An antibody Fv against the exodeoxyribonuclease 7 small subunit

The starting design was an antibody Fv that could not be placed reliably on its target, the small subunit of exodeoxyribonuclease 7 from Cytophagales. All structures and binding outcomes here were computed, and none was measured.

Target: MENKALSYEQAIARIEEIVSLLETGEKGMDELSDLVKEASQLVKSCKAKLRMTEEEIAKALDEAEKLD

Starting design: VH: QVQLVESGGGVVRPGRSLRLSCAASGFTFSTYAMNWVRQAPGKGLEWVAYIRARSGDKYYRDSVKGRFTISRDDSKNTLYLQMNSLRTEDTAVYYCARDRSESLSSSIPLYAMAVWGLGTTVTVSS VL: DIVMTQSPLSLSVTPGEPASISCRSSQSLLNEIGLNYLDWYLQKPGHSPQLLIYLGSLRLSGVPDRFSGSGSGTEYTLKISRVEAEDVGVYYCMQDFVNTNTFGQGTKLEIK

Predicted structure:
């Protein structure tokens, strides 16, 4: 494996871990600020990926309807 | 306090060997990937080598492949760079840098190289 | 290797004025979920490098908000909205997409 990039599954797992840390309140304000920024970016990216997949599925279904 | 301290630099002739060490403290060394980055006098930063935490997989810039070996000893919280067949173009300050944690349950943001040592100087000259 | 190309290589800025540094990669740094694996570092004179921005746009705590990162894919920009004397140094972009990281050439920022 040649890249360091998070997969969708790893990003979801990371978001869940950050939420757990926020719920416990165990971290200082600076660390929490960075974690919130990271989680916000991960959520945004995961939502965008899901929306693109939904659009691709919708397009494929529309094209299938044209075959008749 | 998170800290990285490099040592083992010196002045050597071409063809000789040196071993650099980087002592880590203040964090769980075994969960972080680690880098060596160098900077020749008056030049820019140049990545040298990277070692993963759990797998121990090692990666090198092409110009040092076969001559340099990155390694780690998690029981001693220490990163190493064995430099063999040194050339004058290897002259640089060598930095140890902590990459991101490979633990998904880490409470630390997935920073890139957020922690750097002060460097150790390697001079290769005749 | 992924080649990282910065421009300009040198920048002289009047205090209080904006600065902009470009970084181009030889291939996309965008992963499967749309994250950009591009970092920005500053090396102040006589110091070790320090991370400013990661994942293209996320600023570390303690880095002034006048620094911002933007861009996607193969083109990235670091902006300083109002340059201050403490911003002097060399700025590097670095790809963190593959395990064989590469830095750009550096952009030296000076105060005129």
């Amino acid at each position: 494996m040649e890249n360091k990039a998070l997969s969708y599954e790893q990003a979801i797992a990371r978001i869940e871990e950050i939420v757990s840390l926020l719920e416990t309140g165990e971290k200082g304000m600076d660390e929490l600020s960075d974690l919130v920024k990271e989680a916000s970016q991960l959520v945004k990216s995961c939502k965008a990926k899901l929306r693109m997949t939904e659009e691709e599925i919708a397009k494929a279904l529309d094209e299938a309807e044209k075959l008749d | 306090q998170v800290q990285l301290v490099e040592s083992g630099g010196g002045v050597v002739r071409p063809g000789r060997s040196l071993r650099l060490s980087c002592a880590a403290s203040g964090f769980t060394f075994s969960t972080y990937a680690m880098n060596w980055v160098r900077q020749a006098p008056g030049k820019g930063l140049e990545w040298v080598a990277y070692i993963r935490a759990r797998s121990g997989d090692k990666y090198y810039r092409d110009s040092v492949k076969g001559r340099f070996t990155i390694s780690r000893d998690d029981s001693k919280n220490t990163l190493y760079l064995q430099m063999n067949s040194l050339r004058t173009e290897d002259t640089a300050v060598y930095y140890c840098a902590r990459d991101r944690s490979e633990s998904l349950s880490s409470s630390i943001p997935l920073y890139a190289m957020a922690v750097w040592g002060l460097g150790t100087t390697v001079t290769v000259s005749s | 290797d992924i080649v990282m190309t910065q421009s300009p290589l040198s920048l002289s800025v009047t205090p209080g004025e904006p600065a902009s540094i470009s970084c181009r990669s030889s291939q996309s740094l965008l992963n499967e979920i749309g994250l950009n694996y591009l970092d920005w570092y500053l090396q102040k004179p006589g110091h070790s490098p320090q991370l400013l921005i990661y994942l293209g746009s996320l600023r570390l705590s303690g880095v002034p908000d006048r620094f911002s990162g933007s861009g996607s894919g193969t083109e990235y920009t670091l902006k300083i909205s109002r340059v201050e004397a403490e911003d002097v140094g060399v700025y590097y972009c670095m790809q963190d997409f593959v395990n064989t990281n590469t830095f750009g050439q550096g952009t030296k920022l000076e105060i005129k």

Numbering runs sequentially along each chain and follows no antibody scheme. Binder residues are marked heavy or light.

The first mutant carried heavy L110V in CDR-H3, where the leucine had no assignable contacts. It was predicted to bind worse. Its placement was also uncertain, leaving no structural explanation for the cost of the shorter side chain.

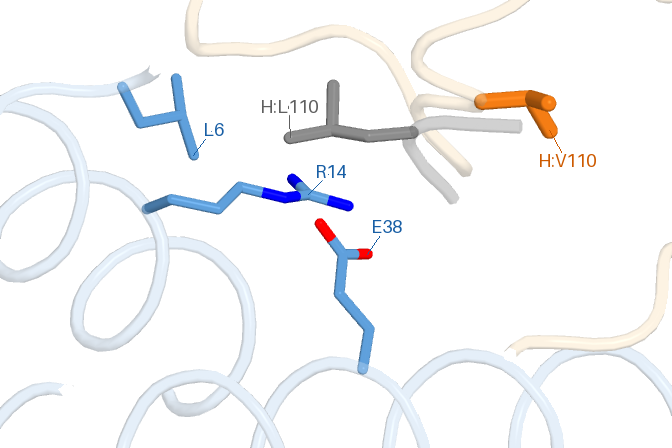
Heavy L110V near target L6, R14 and E38, with the old side chain gray, the new one orange and target residues blue. Only one of the repeated predictions is pictured each time, with dashes for its possible hydrogen bonds; the text goes by what most predictions agree on, which may be fewer bonds.

Light S61N replaced a CDR-L2 serine whose partners were likewise unknown. The predicted effect was neutral, and the larger amide left the Fv without a settled position.

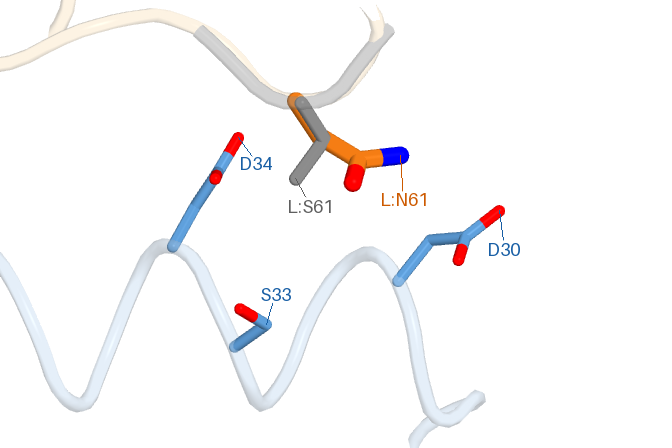
Light S61N with target D30, S33 and D34.

Light F97W enlarged a CDR-L3 aromatic residue with no defined contacts. Predicted binding hardly changed, so the substitution was not kept, although the tryptophan lay against target A5 and formed a backbone-to-backbone hydrogen bond with target K4.

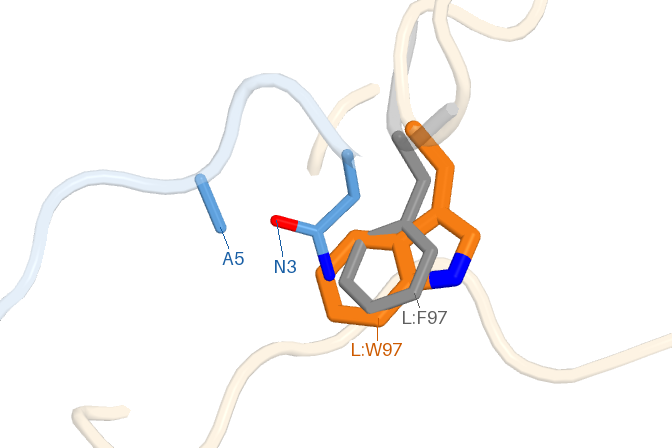
Light F97W with target N3 and A5.

Heavy Y50W in CDR-H2 was combined with light F97D, again with no reliable contacts for the old residues. The pair was computed to be neutral, and the docking remained unresolved.

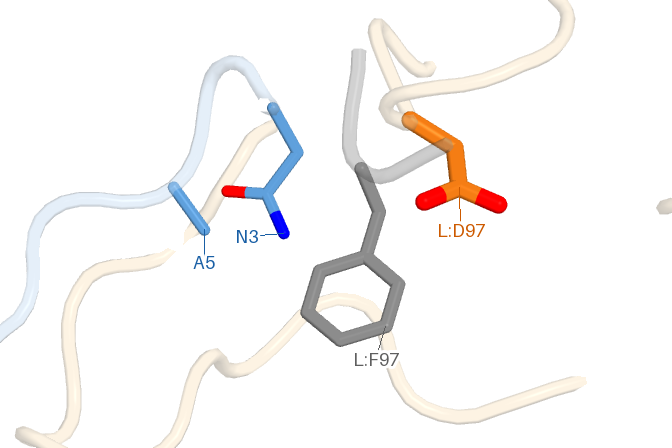
Light F97D with target N3 and A5.

Heavy I108T exchanged a CDR-H3 isoleucine of uncertain surroundings for a smaller, polar residue. The modelled interface improved, and this mutant became the parent sequence. The Fv now had a defined pose, with the backbone of heavy T108 hydrogen-bonded to target R14. Threonine keeps isoleucine's beta branch, and may have let the loop sit more comfortably beside this charged helical surface.

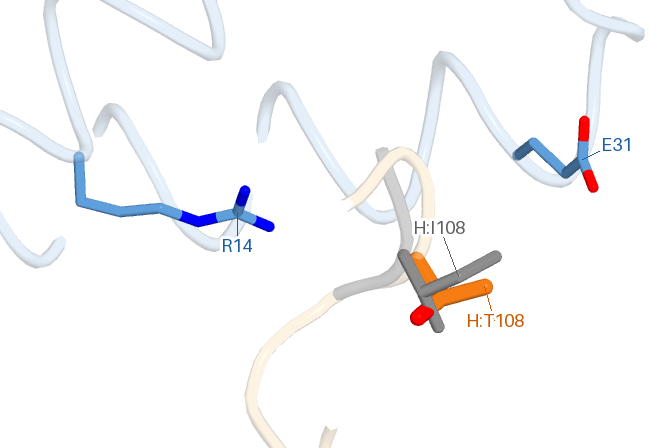
Heavy I108T with target R14 and E31.

Light N31S and E32D shortened neighboring CDR-L1 residues. The asparagine had rested on target A5 and hydrogen-bonded to the backbone of target L6. The glutamate had touched target S7 and bonded to the backbone of target Y8, close to the like charge of target E9. The predicted effect was positive, and both substitutions entered the parent sequence. Yet light S31 only grazed target A5, light D32 only grazed target K49, and some packing on target L6, L35 and S45 disappeared elsewhere. Relief of repulsion from target E9 may have outweighed these losses, but neither substitution was tested alone.

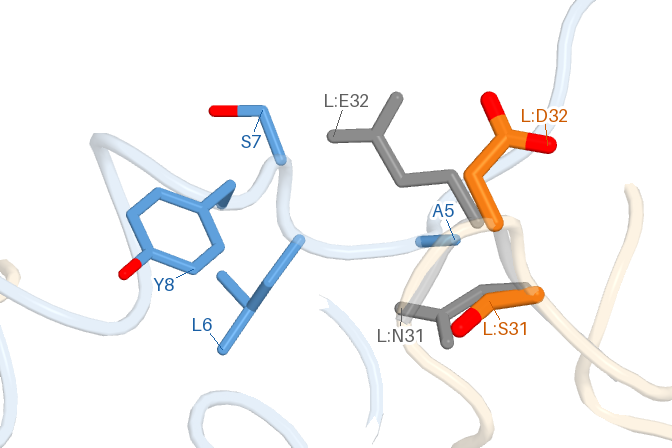
Light N31S and E32D with target A5, L6, S7 and Y8.

Heavy E102Q was paired with heavy L110V. The glutamate had no persistent partner, whereas the leucine packed against target R14 and bonded through its backbone to target E38. This mutant was predicted to bind far worse. Neither new residue held a contact, and the bond from heavy T108 to target R14 was lost, although heavy Y111 gained one to target E38. Valine may have been too short to support the loop against the arginine, but its share of the loss was not isolated.

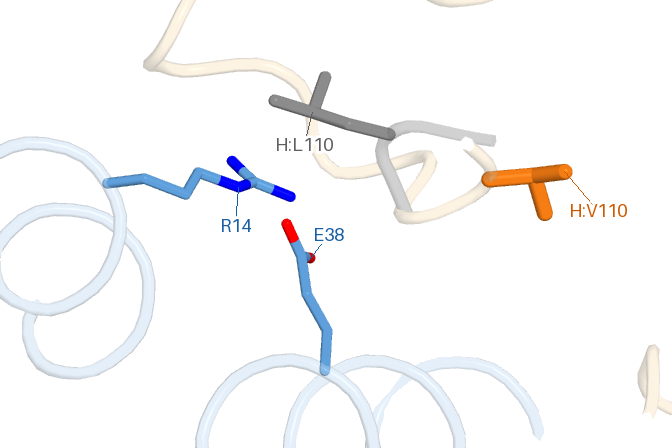
Heavy L110V with target R14 and E38.

Heavy P109H replaced a CDR-H3 proline that lay against target D34. The modelled interface deteriorated. The histidine and heavy L104 now packed against target R14, while heavy T108 and L110 lost their hold on it and heavy D99 lost its salt bridge to target K4. Removing the rigid proline probably let the loop rearrange.

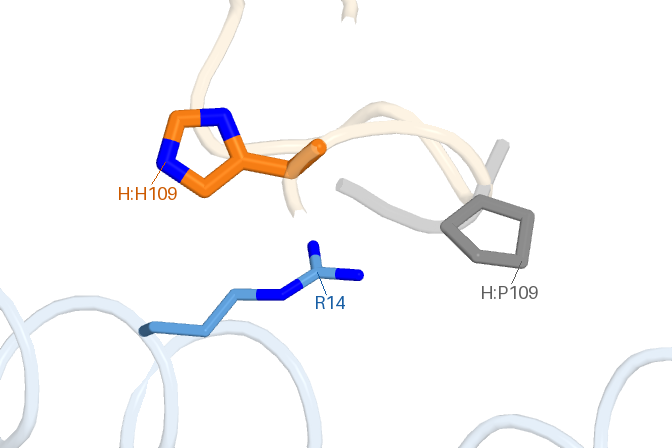
Heavy P109H with target R14, the old binder superposed on the new pose.

Light R59Q removed a positive charge from a CDR-L2 residue whose backbone bonded to target K37. Predicted binding stayed level, and the arginine was retained. The bond survived in the mutant, as one might expect of a main-chain interaction.

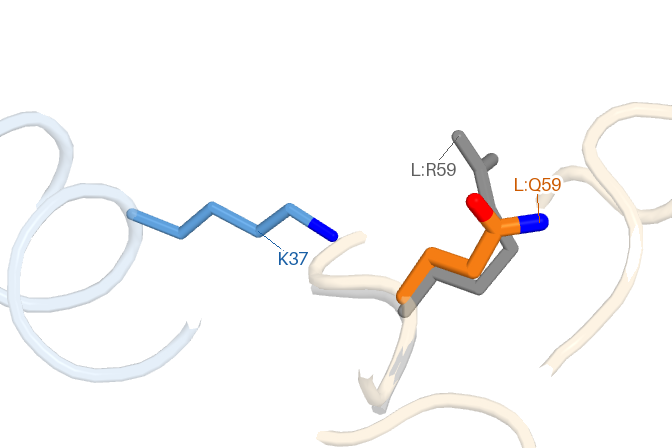
Light R59Q with target K37.

Light F97Q replaced a phenylalanine that now rested on target N3 and paired backbone to backbone with target K4. It was computed to be neutral and was set aside. Glutamine lost the packing but kept the hydrogen bond, suggesting that the ring contributed little.

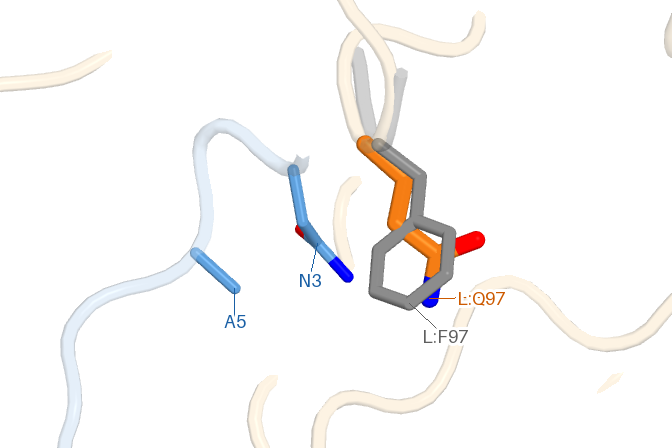
Light F97Q with target N3 and A5.

Light V98F enlarged a CDR-L3 valine in contact with target M1. The substitution was computed to be favorable and joined the parent sequence. Phenylalanine met the same methionine, while light F97 gained packing on target A5 and heavy Y111 a hydrogen bond to target E38. The ring probably offered the flexible methionine a broader nonpolar surface.

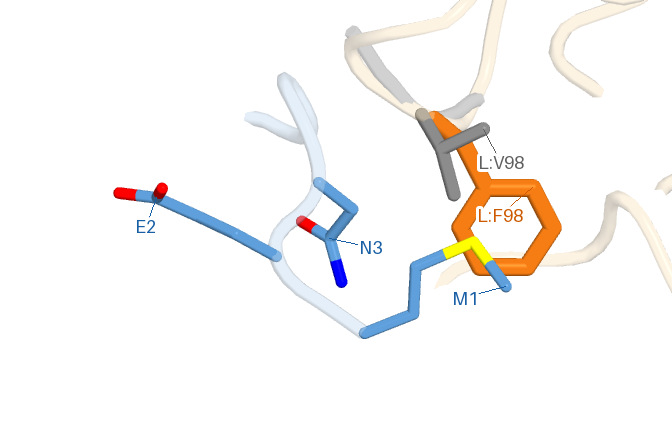
Light V98F with target M1, E2 and N3.

Heavy S106G in CDR-H3 came with light N99I in CDR-L3. The serine's backbone had bonded to target R14, and the asparagine had brushed target E2, N3 and K4. The predicted effect was negative. Glycine bonded to target R14 and E17, and isoleucine packed against target E2 and K4, with a backbone bond to the former. However, heavy S105 left target E17 and heavy T108 lost its bond to target R14. A looser CDR-H3 may have cancelled the gains, though either substitution could have been responsible.

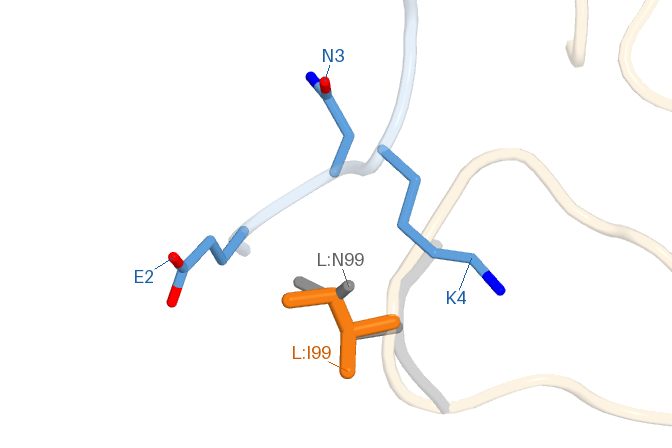
Light N99I with target E2, N3 and K4.

Light N99D put a charge on that same lightly engaged position beside target E2, N3 and K4. The mutant was predicted to bind worse. The aspartate sat near target E2, making repulsion a likely cause, and heavy Y111 also lost its bond to target E38.

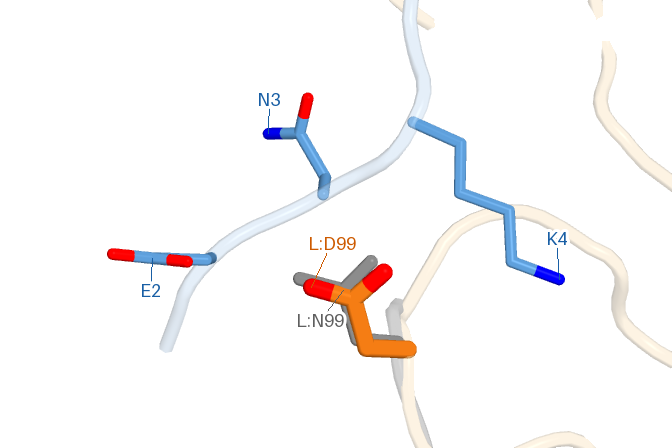
Light N99D with target E2, N3 and K4.

Light Q27F replaced a CDR-L1 glutamine that just reached target M1. The modelled interface was no better or worse, and the parent sequence stood. The ring found no lasting partner, consistent with a peripheral position.

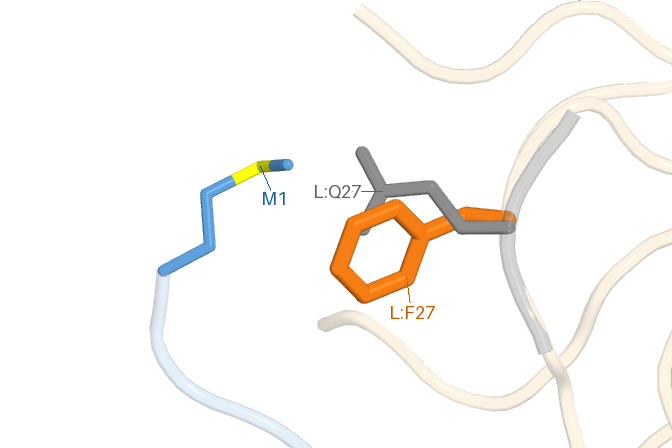
Light Q27F with target M1.

Light L35H and D96Y altered a CDR-L1 leucine seated against target Q41, L42 and S45, and a CDR-L3 aspartate salt-bridged to target K4. The pair was computed to be strongly unfavorable, and the Fv could no longer be placed with confidence. A more polar residue on the helix, the loss of the lysine's countercharge, or both could have undone the pose.

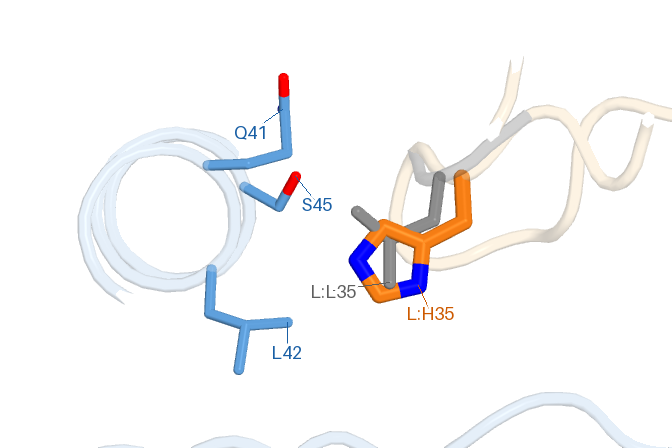
Light L35H with target Q41, L42 and S45, the mutant superposed on the earlier design's pose.

Heavy L110V was combined with the reversion light F98V, changing residues that packed against target R14 and M1, respectively. The modelled interface deteriorated sharply. Heavy V110 made no stable contact, heavy T108 again lost target R14, and light V98 merely skimmed target E2, N3 and K4. Trimming both side chains probably weakened two separate parts of the site.

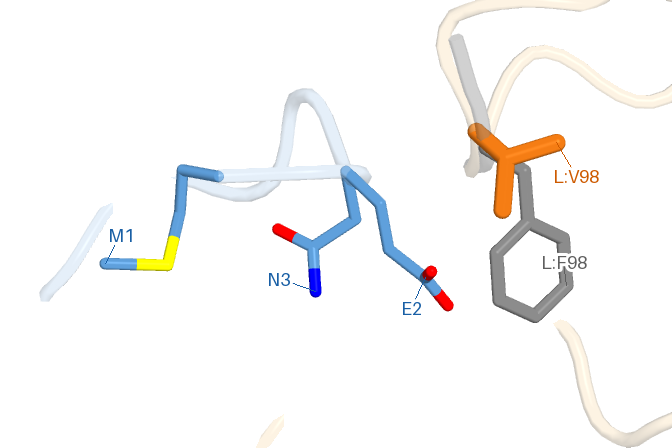
Light F98V with target M1, E2 and N3.

Light Y37L replaced a CDR-L1 tyrosine that lay on target A5 and hydrogen-bonded to the backbone of target L6. The predicted effect was negative. Leucine kept the packing but had no hydroxyl for the bond, which probably explained the cost. The bond between heavy Y111 and target E38 went as well.

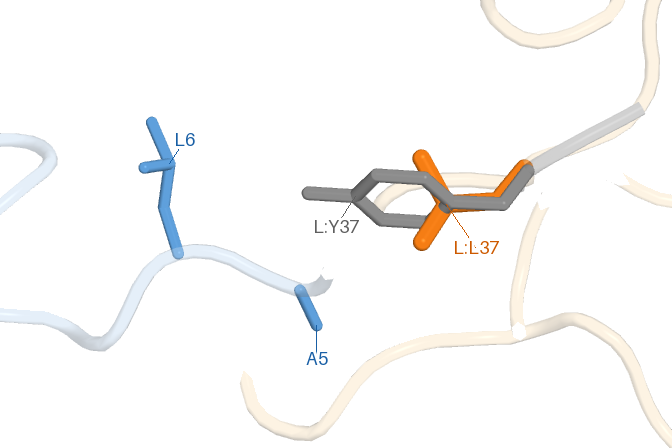
Light Y37L with target A5 and L6.

The best design carried heavy I108T with light N31S, E32D and V98F. It was predicted to bind far better than the start, with moderate confidence in its modelled interface.

Final design: VH: QVQLVESGGGVVRPGRSLRLSCAASGFTFSTYAMNWVRQAPGKGLEWVAYIRARSGDKYYRDSVKGRFTISRDDSKNTLYLQMNSLRTEDTAVYYCARDRSESLSSSTPLYAMAVWGLGTTVTVSS VL: DIVMTQSPLSLSVTPGEPASISCRSSQSLLSDIGLNYLDWYLQKPGHSPQLLIYLGSLRLSGVPDRFSGSGSGTEYTLKISRVEAEDVGVYYCMQDFFNTNTFGQGTKLEIK

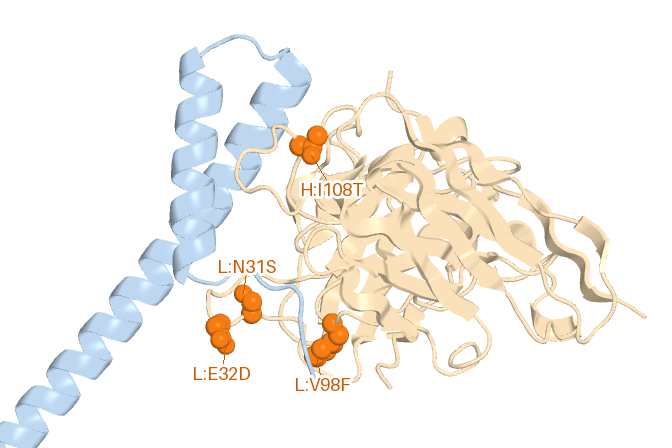
The final complex, with the target pale blue, the binder pale orange and side chains that differ from the start as orange spheres.

The predictions favored a binder that held both the target's N-terminal loop and its helices. At the loop, that meant acidic heavy D99 and light D96 around target K4, an aromatic light F98 against target M1, and a tyrosine at light 37 to reach the backbone of target L6. On the helices, nonpolar light L35 covered target Q41, L42 and S45, and heavy Y111 bonded to target E38, although neither was varied alone. Around target R14, the favored CDR-H3 had a small polar residue at heavy 108, proline at 109 and leucine at 110. Every mutant that lost the backbone bond from heavy T108 to that arginine was predicted to bind worse.

Light 27, 59 and 97 tolerated the substitutions tried, without predicted gain. The predictions argued against valine at heavy 110, histidine at heavy 109 and an acid at light 99 beside target E2, and they preferred the shorter serine and aspartate pair at light 31 and 32. Extra contacts elsewhere did not make up for disturbing the way CDR-H3 held target R14.